# Tuning a nanobody against a spore coat protein

The target, a Bacillales spore coat protein: MNDDKKKLEEVLSHSLEVEEDLMRTYLITADNIHDDAELKNRLENFAEGNAKRTDQLMNELKELKDK

The starting nanobody: EVQLVESGGGLVQPGGSLRLSCAASGRSLSNYVMAWYRQAPGKGRELVAGINRDGNTKYADSVKGRFTISRDNAKNTLYLQMNSLRPEDTAVYYCAAIPGRGYRSLTPSERIFAYWGQGTLVTVSS

Co-folded model of the target and the binder:
Amino acid sequence: MNDDKKKLEEVLSHSLEVEEDLMRTYLITADNIHDDAELKNRLENFAEGNAKRTDQLMNELKELKDK
Amino acid sequence: EVQLVESGGGLVQPGGSLRLSCAASGRSLSNYVMAWYRQAPGKGRELVAGINRDGNTKYADSVKGRFTISRDNAKNTLYLQMNSLRPEDTAVYYCAAIPGRGYRSLTPSERIFAYWGQGTLVTVSS
């Protein structure tokens, strides 16, 4: 019972870190694109998705700890 | 190459005020998310305040109502006005930045920031 909660916390925490790393990567990469507005915009949209999932994962972790 | 340099730290009595500055160079940071972090001795870094390119702000609960983040894009400079200072505000204060857009880029995680200053020490003590 406690082992399952711990495993879930670890998965969610790791997923949060991955989303944050991707967000950072996409934002830096998009900032350096000068001649492909479509790709720049796509990467910025990916980063917005990463940020949204980061918010959701933080909420899930908070709910899990409060149980 | 983006460089961030903090200034304005020092020794101040409880109840006092300081204004920190973070001068940016290398490129204009008007379209960046910027933030102030602080690190007390023996502690991890924690978010103090953030501001996105639209001017929307976020504050740590411990500083709300006392600290104000702002920026002057013409001077490429980020500010932190700190009022009603307390001994627990004693820390090294860091400026941080990442390219970004939109509100949701103001997460509390230091992991997302690409550029960091070297810090300026604020000591609040009698």

The site is helical, with acidic target residues such as Glu20, Asp21, Asp31 and Glu44 alongside hydrophobic Met23, Leu27 and Ile28. The binder meets it mainly through CDR3, helped by Arg27 and Tyr32 of CDR1. Numbering is sequential along each chain, not by an antibody scheme.

All structures and outcomes here are computed, so experiments might tell a different story. Each candidate is built on and compared with the working design, the best so far.

## T107N+S109Y+A114W

How does T107N+S109Y+A114W fare? It scores below the starting design. Binder Ser109 hydrogen-bonds to target Glu20, and Ala114 rests against target Ile28. Large rings may crowd these spots, but the candidate has no reliable pose to confirm this.

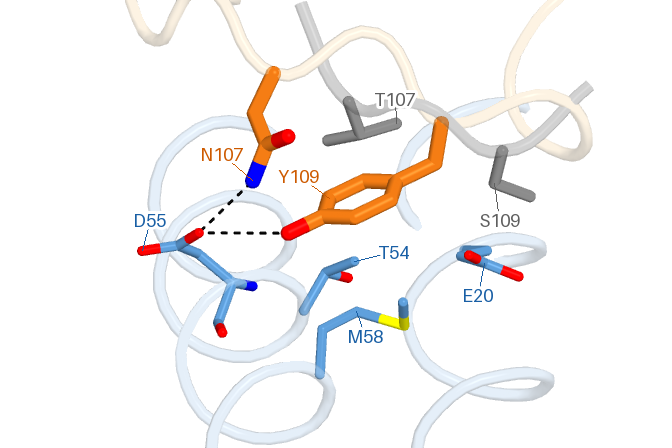
S109Y and T107N near target Glu20, Thr54 and Asp55, with old side chains gray, new ones orange and target residues blue. The close-ups each come from a single predicted structure, whose polar contacts are dashed; the discussion ignores those that don't recur across predictions.

## Y32W+P99S+R111P

What about Y32W+P99S+R111P? It is predicted to bind far worse. Binder Tyr32 and Pro99 originally meet target Asp31, while Arg111 forms a salt bridge with target Asp21. The new placement is uncertain, and either region could be disrupted.

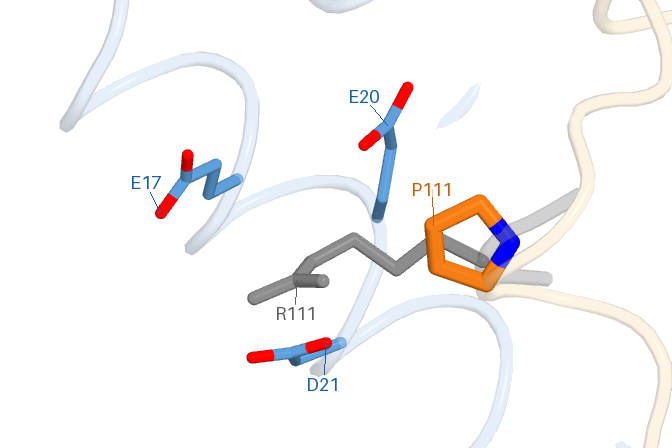
R111P, overlaid on the earlier pose, beside target Glu17, Glu20 and Asp21.

## R111Y

What does R111Y do alone? The calculation disfavors it and settles on no clear pose. Tyrosine cannot replace arginine's salt bridge to target Asp21, suggesting that positive charge matters at this acidic patch.

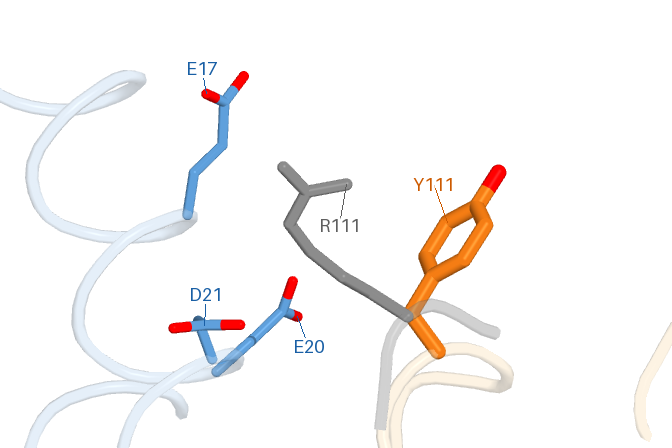
R111Y beside target Glu17, Glu20 and Asp21.

## Y32F+I98W+P99Y

Does Y32F+I98W+P99Y suit the site? This candidate is expected to be a weaker binder. Phenylalanine lacks a hydroxyl to offer target Asp31, and tryptophan may overfill binder Ile98's place against target Arg24 and Leu27. Without a dependable structure, both explanations remain tentative.

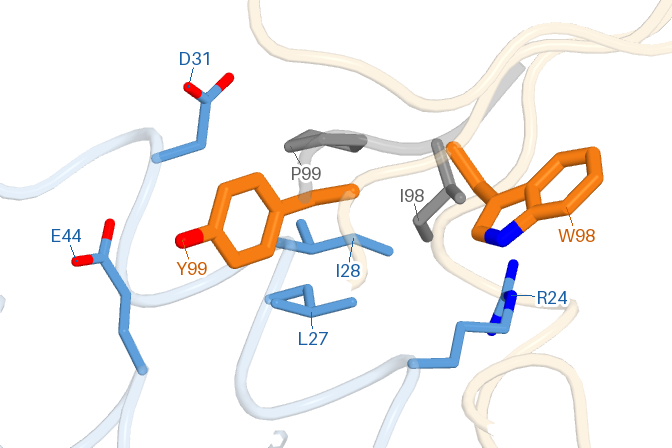
P99Y and I98W, overlaid on the earlier pose, near target Arg24, Leu27 and Asp31.

## T107I+I112E+F113N

Where does T107I+I112E+F113N land? It scores below the working design, with its placement unresolved. Binder Ile112 lies against target Glu20 and Met23, where glutamate would plausibly bring repulsion and weaken hydrophobic packing.

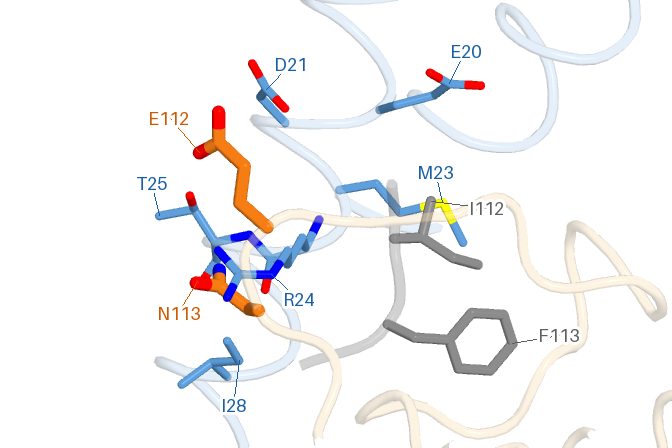
I112E and F113N, overlaid on the earlier pose, near target Glu20, Met23 and Arg24.

## S109F+R111K+F113Y

Is S109F+R111K+F113Y a useful exchange? It is computed to be unfavorable. Lysine keeps the charge, but phenylalanine cannot reproduce serine's side-chain hydrogen bonding to target Glu20. No trustworthy pose emerges to identify the cause.

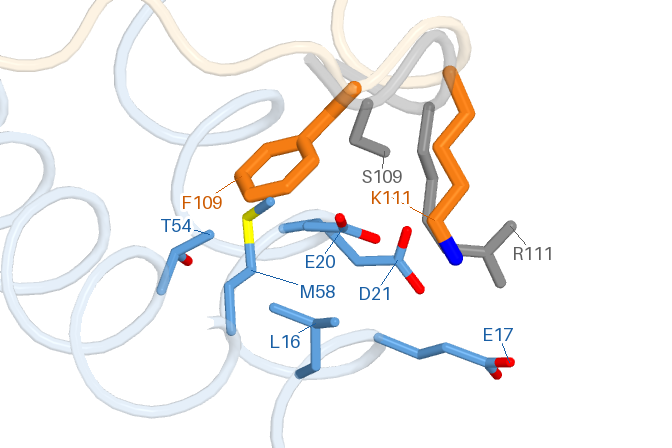
R111K and S109F near target Glu17, Glu20 and Asp21.

## G102R+S105N+T107Y

What follows from G102R+S105N+T107Y? It is predicted to bind far better and becomes the working design. Where glycine makes no lasting contact, binder Arg102 forms salt bridges with target Glu44 and Glu48 and hydrogen bonds with Asn41 and Asn45. Binder Asn105 and Tyr107 have no steady partners, so arginine is the likeliest contributor, though this candidate does not isolate it.

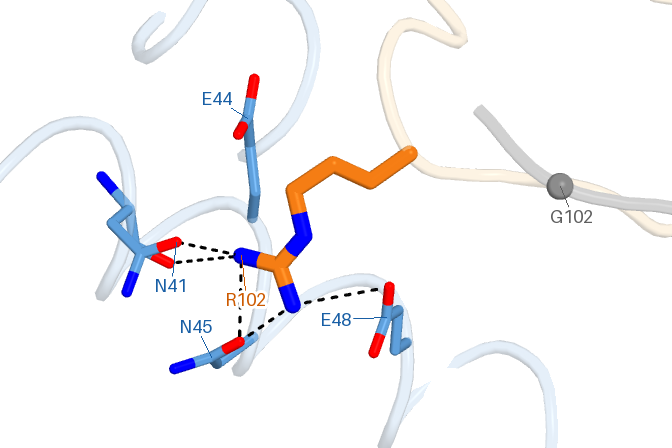
G102R, with the old binder overlaid on the new pose, among target Asn41, Glu44, Asn45 and Glu48.

## Y107N+R111Y+I112N

How does Y107N+R111Y+I112N compare? It scores far below the working design and cannot be placed reliably. It removes both the charge pairing with target Glu20 and Asp21 and a hydrophobic side chain against Met23, losses that probably compound.

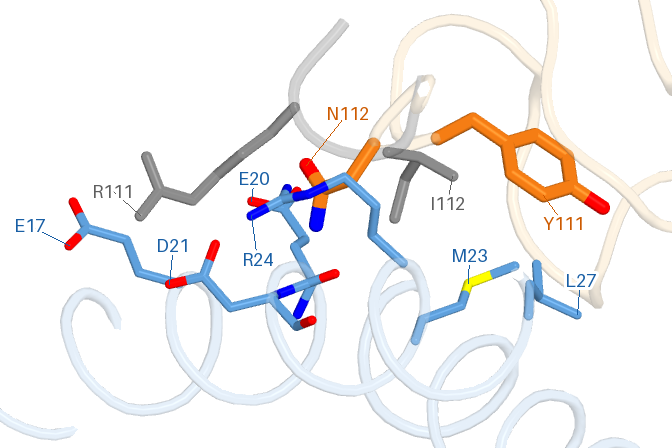
R111Y and I112N, overlaid on the earlier pose, near target Glu20, Asp21 and Met23.

## R102G+Y103M+F113Y

What happens with R102G+Y103M+F113Y? The calculation disfavors it. Binder residue 103 shifts from target Met23 and Ala51 to Leu27, while residue 113 still only grazes target Arg24. Glycine gives up all of Arg102's contacts, the most plausible cost.

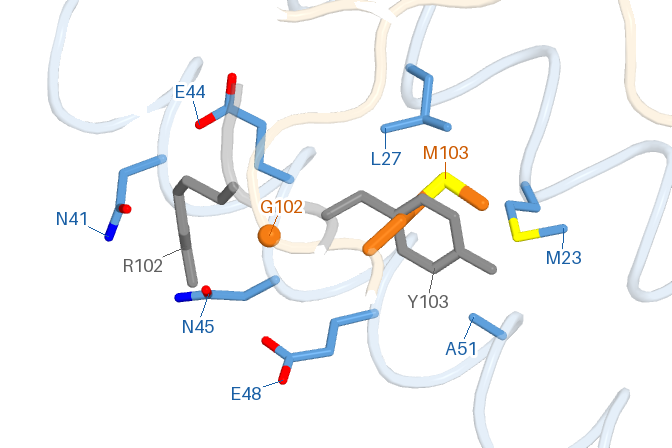
R102G and Y103M near target Met23, Leu27, Glu44 and Glu48.

## R102E+Y107W+I112V

Does R102E+Y107W+I112V help? It is predicted to bind worse. Valine preserves the contacts with target Glu20 and Met23, and tryptophan finds no steady partner. Binder Glu102 merely brushes target Glu48, consistent with an acid being unwelcome among acids.

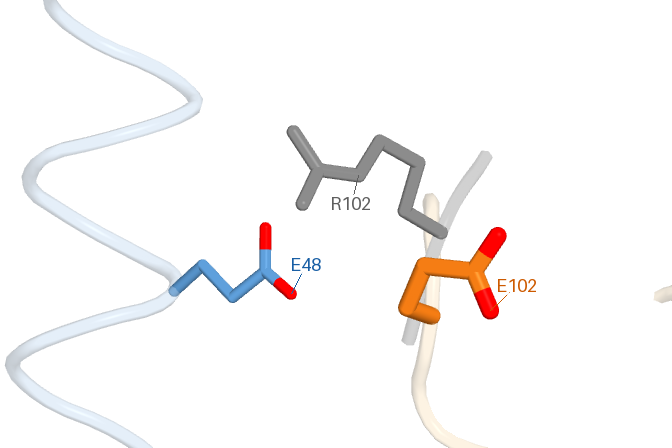
R102E, with the old binder overlaid on the new pose, beside target Glu48.

## R102L

And R102L by itself? It scores below the working design. Leucine touches target Glu48 but offers no salt bridges or side-chain hydrogen bonds, suggesting that this position benefits from arginine's polar chemistry beyond simple bulk.

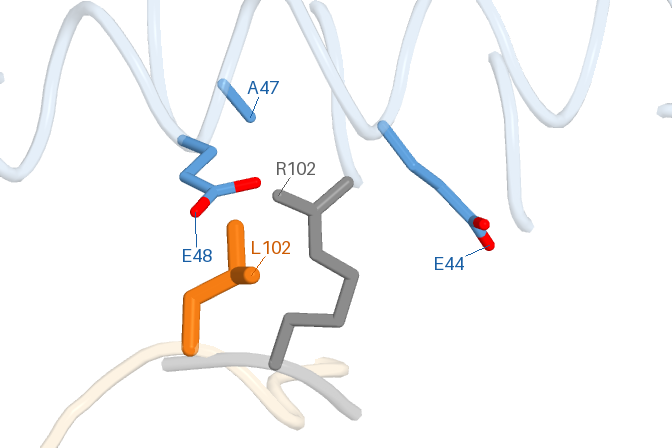
R102L, with the old binder overlaid on the new pose, near target Glu44, Ala47 and Glu48.

## R27Y+Y32R+I112D

What comes of R27Y+Y32R+I112D? It is expected to be a far weaker binder. Binder Arg27's salt bridge to target Asp31 is removed, and aspartate replaces the isoleucine beside target Glu20 and Met23. Either could hurt, but the new geometry is uncertain.

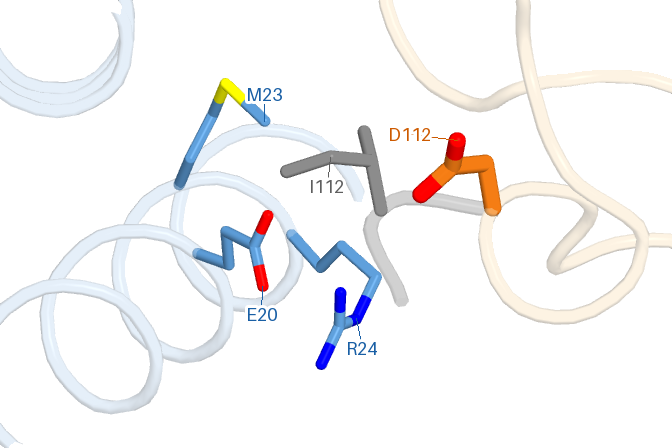
I112D near target Glu20, Met23 and Arg24.

## Y103M

How does Y103M fare alone? The calculation favors it, and it is carried forward. Methionine keeps the contact with target Met23 but not Ala51, while binder Arg101 regains packing against target Glu44. A flexible hydrophobic chain may fit more easily than a ring. Its companions in R102G+Y103M+F113Y apparently mask this benefit.

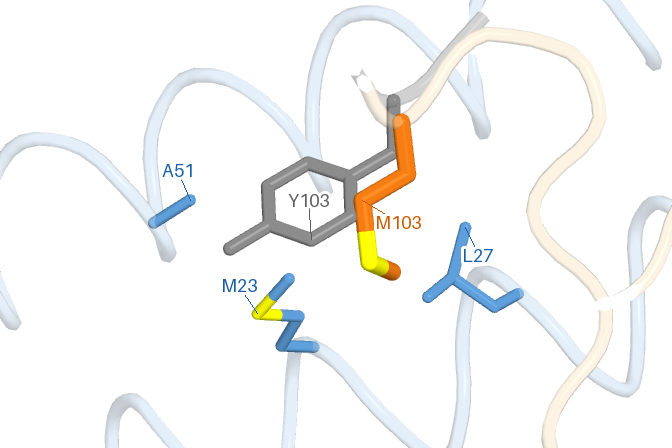
Y103M near target Met23, Leu27 and Ala51.

## R101E+F113W+A114S

What is the effect of R101E+F113W+A114S? It is computed to be highly unfavorable. Although binder Arg101 sits near the like-charged target Lys40, it bonds with target Asn41 and Glu44. Glutamate loses those bonds and probably repels Glu44. Neighboring binder residues Arg102 and Met103 also lose contacts.

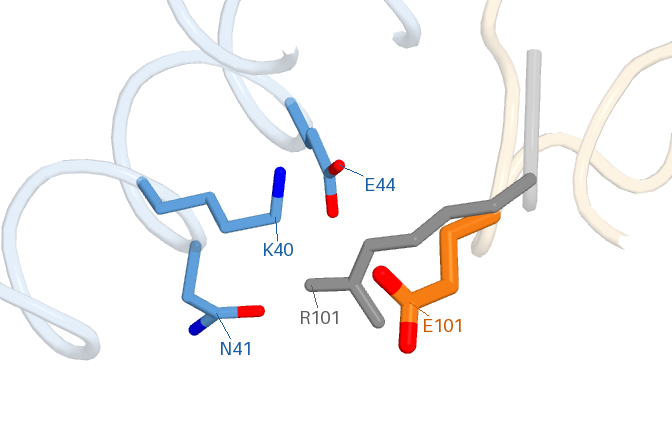
R101E near target Lys40, Asn41 and Glu44.

## V33L+P108L+A114L

Which way does V33L+P108L+A114L go? It scores above the working design and replaces it. Only Leu114 of the new leucines steadily touches the target, at Ile28. Binder Met103 gains contacts with target Leu27, Ala47 and Glu48, while binder Tyr32 releases target Asp31. The loop may settle differently, but no single change can take the credit.

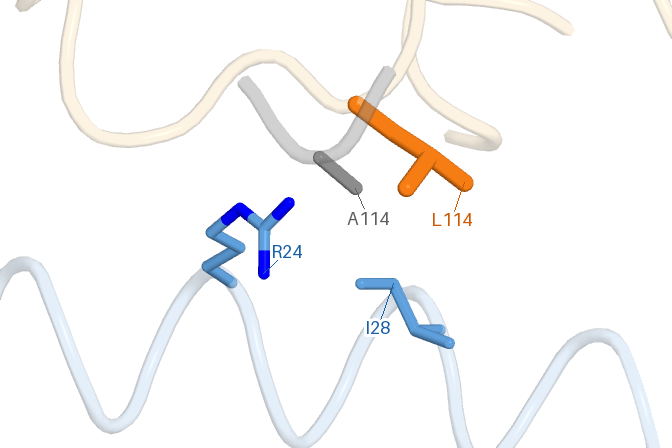
A114L near target Arg24 and Ile28.

## P99N

What does P99N bring? It is predicted to bind far worse. Asparagine adds a hydrogen bond to target Asp31, yet binder Arg101 loses packing against target Lys40, and Arg102 its bond to target Asn41's backbone. Proline's rigidity may hold the loop in a useful shape.

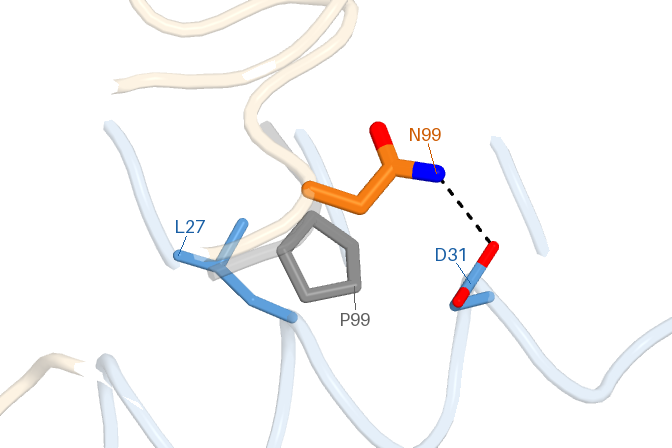
P99N near target Leu27 and Asp31.

## The resulting design

The best design carries V33L+G102R+Y103M+S105N+T107Y+P108L+A114L. It is predicted to bind far better than the start, with a confidently modelled interface.

Its sequence: EVQLVESGGGLVQPGGSLRLSCAASGRSLSNYLMAWYRQAPGKGRELVAGINRDGNTKYADSVKGRFTISRDNAKNTLYLQMNSLRPEDTAVYYCAAIPGRRMRNLYLSERIFLYWGQGTLVTVSS

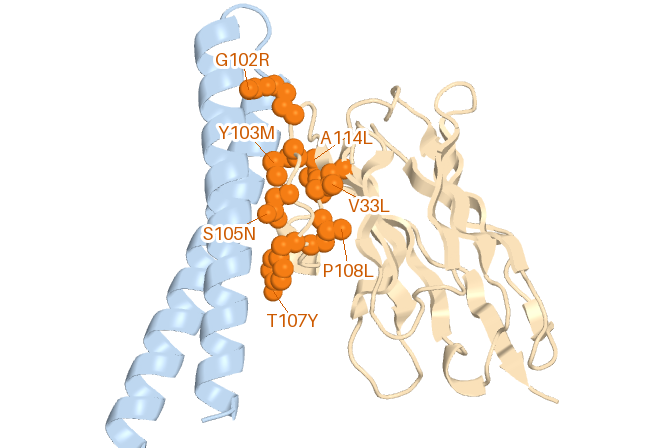
The final complex, with the target pale blue, the binder pale orange and changed side chains as orange spheres.

## What this target wants

The predictions favor arginines facing the target's acids: binder Arg101 and Arg102 at Glu44, Arg111 at Glu20 and Asp21, and Arg27 at Asp31. Single changes support this at positions 102 and 111.

They also favor nonaromatic hydrophobic side chains at binder positions 98, 103, 112 and 114, covering target Met23, Leu27 and Ile28, along with proline at 99 and serine at 109. In the final model, binder Asn105 and Tyr107 extend the interface to target Asp55, though their separate value is untested.

The calculations argue against replacing Pro99 or removing the charge at 102 or 111. Acids at binder positions 101, 102 or 112 and large rings at 98 or 109 also look best avoided, although that evidence comes only from combined changes.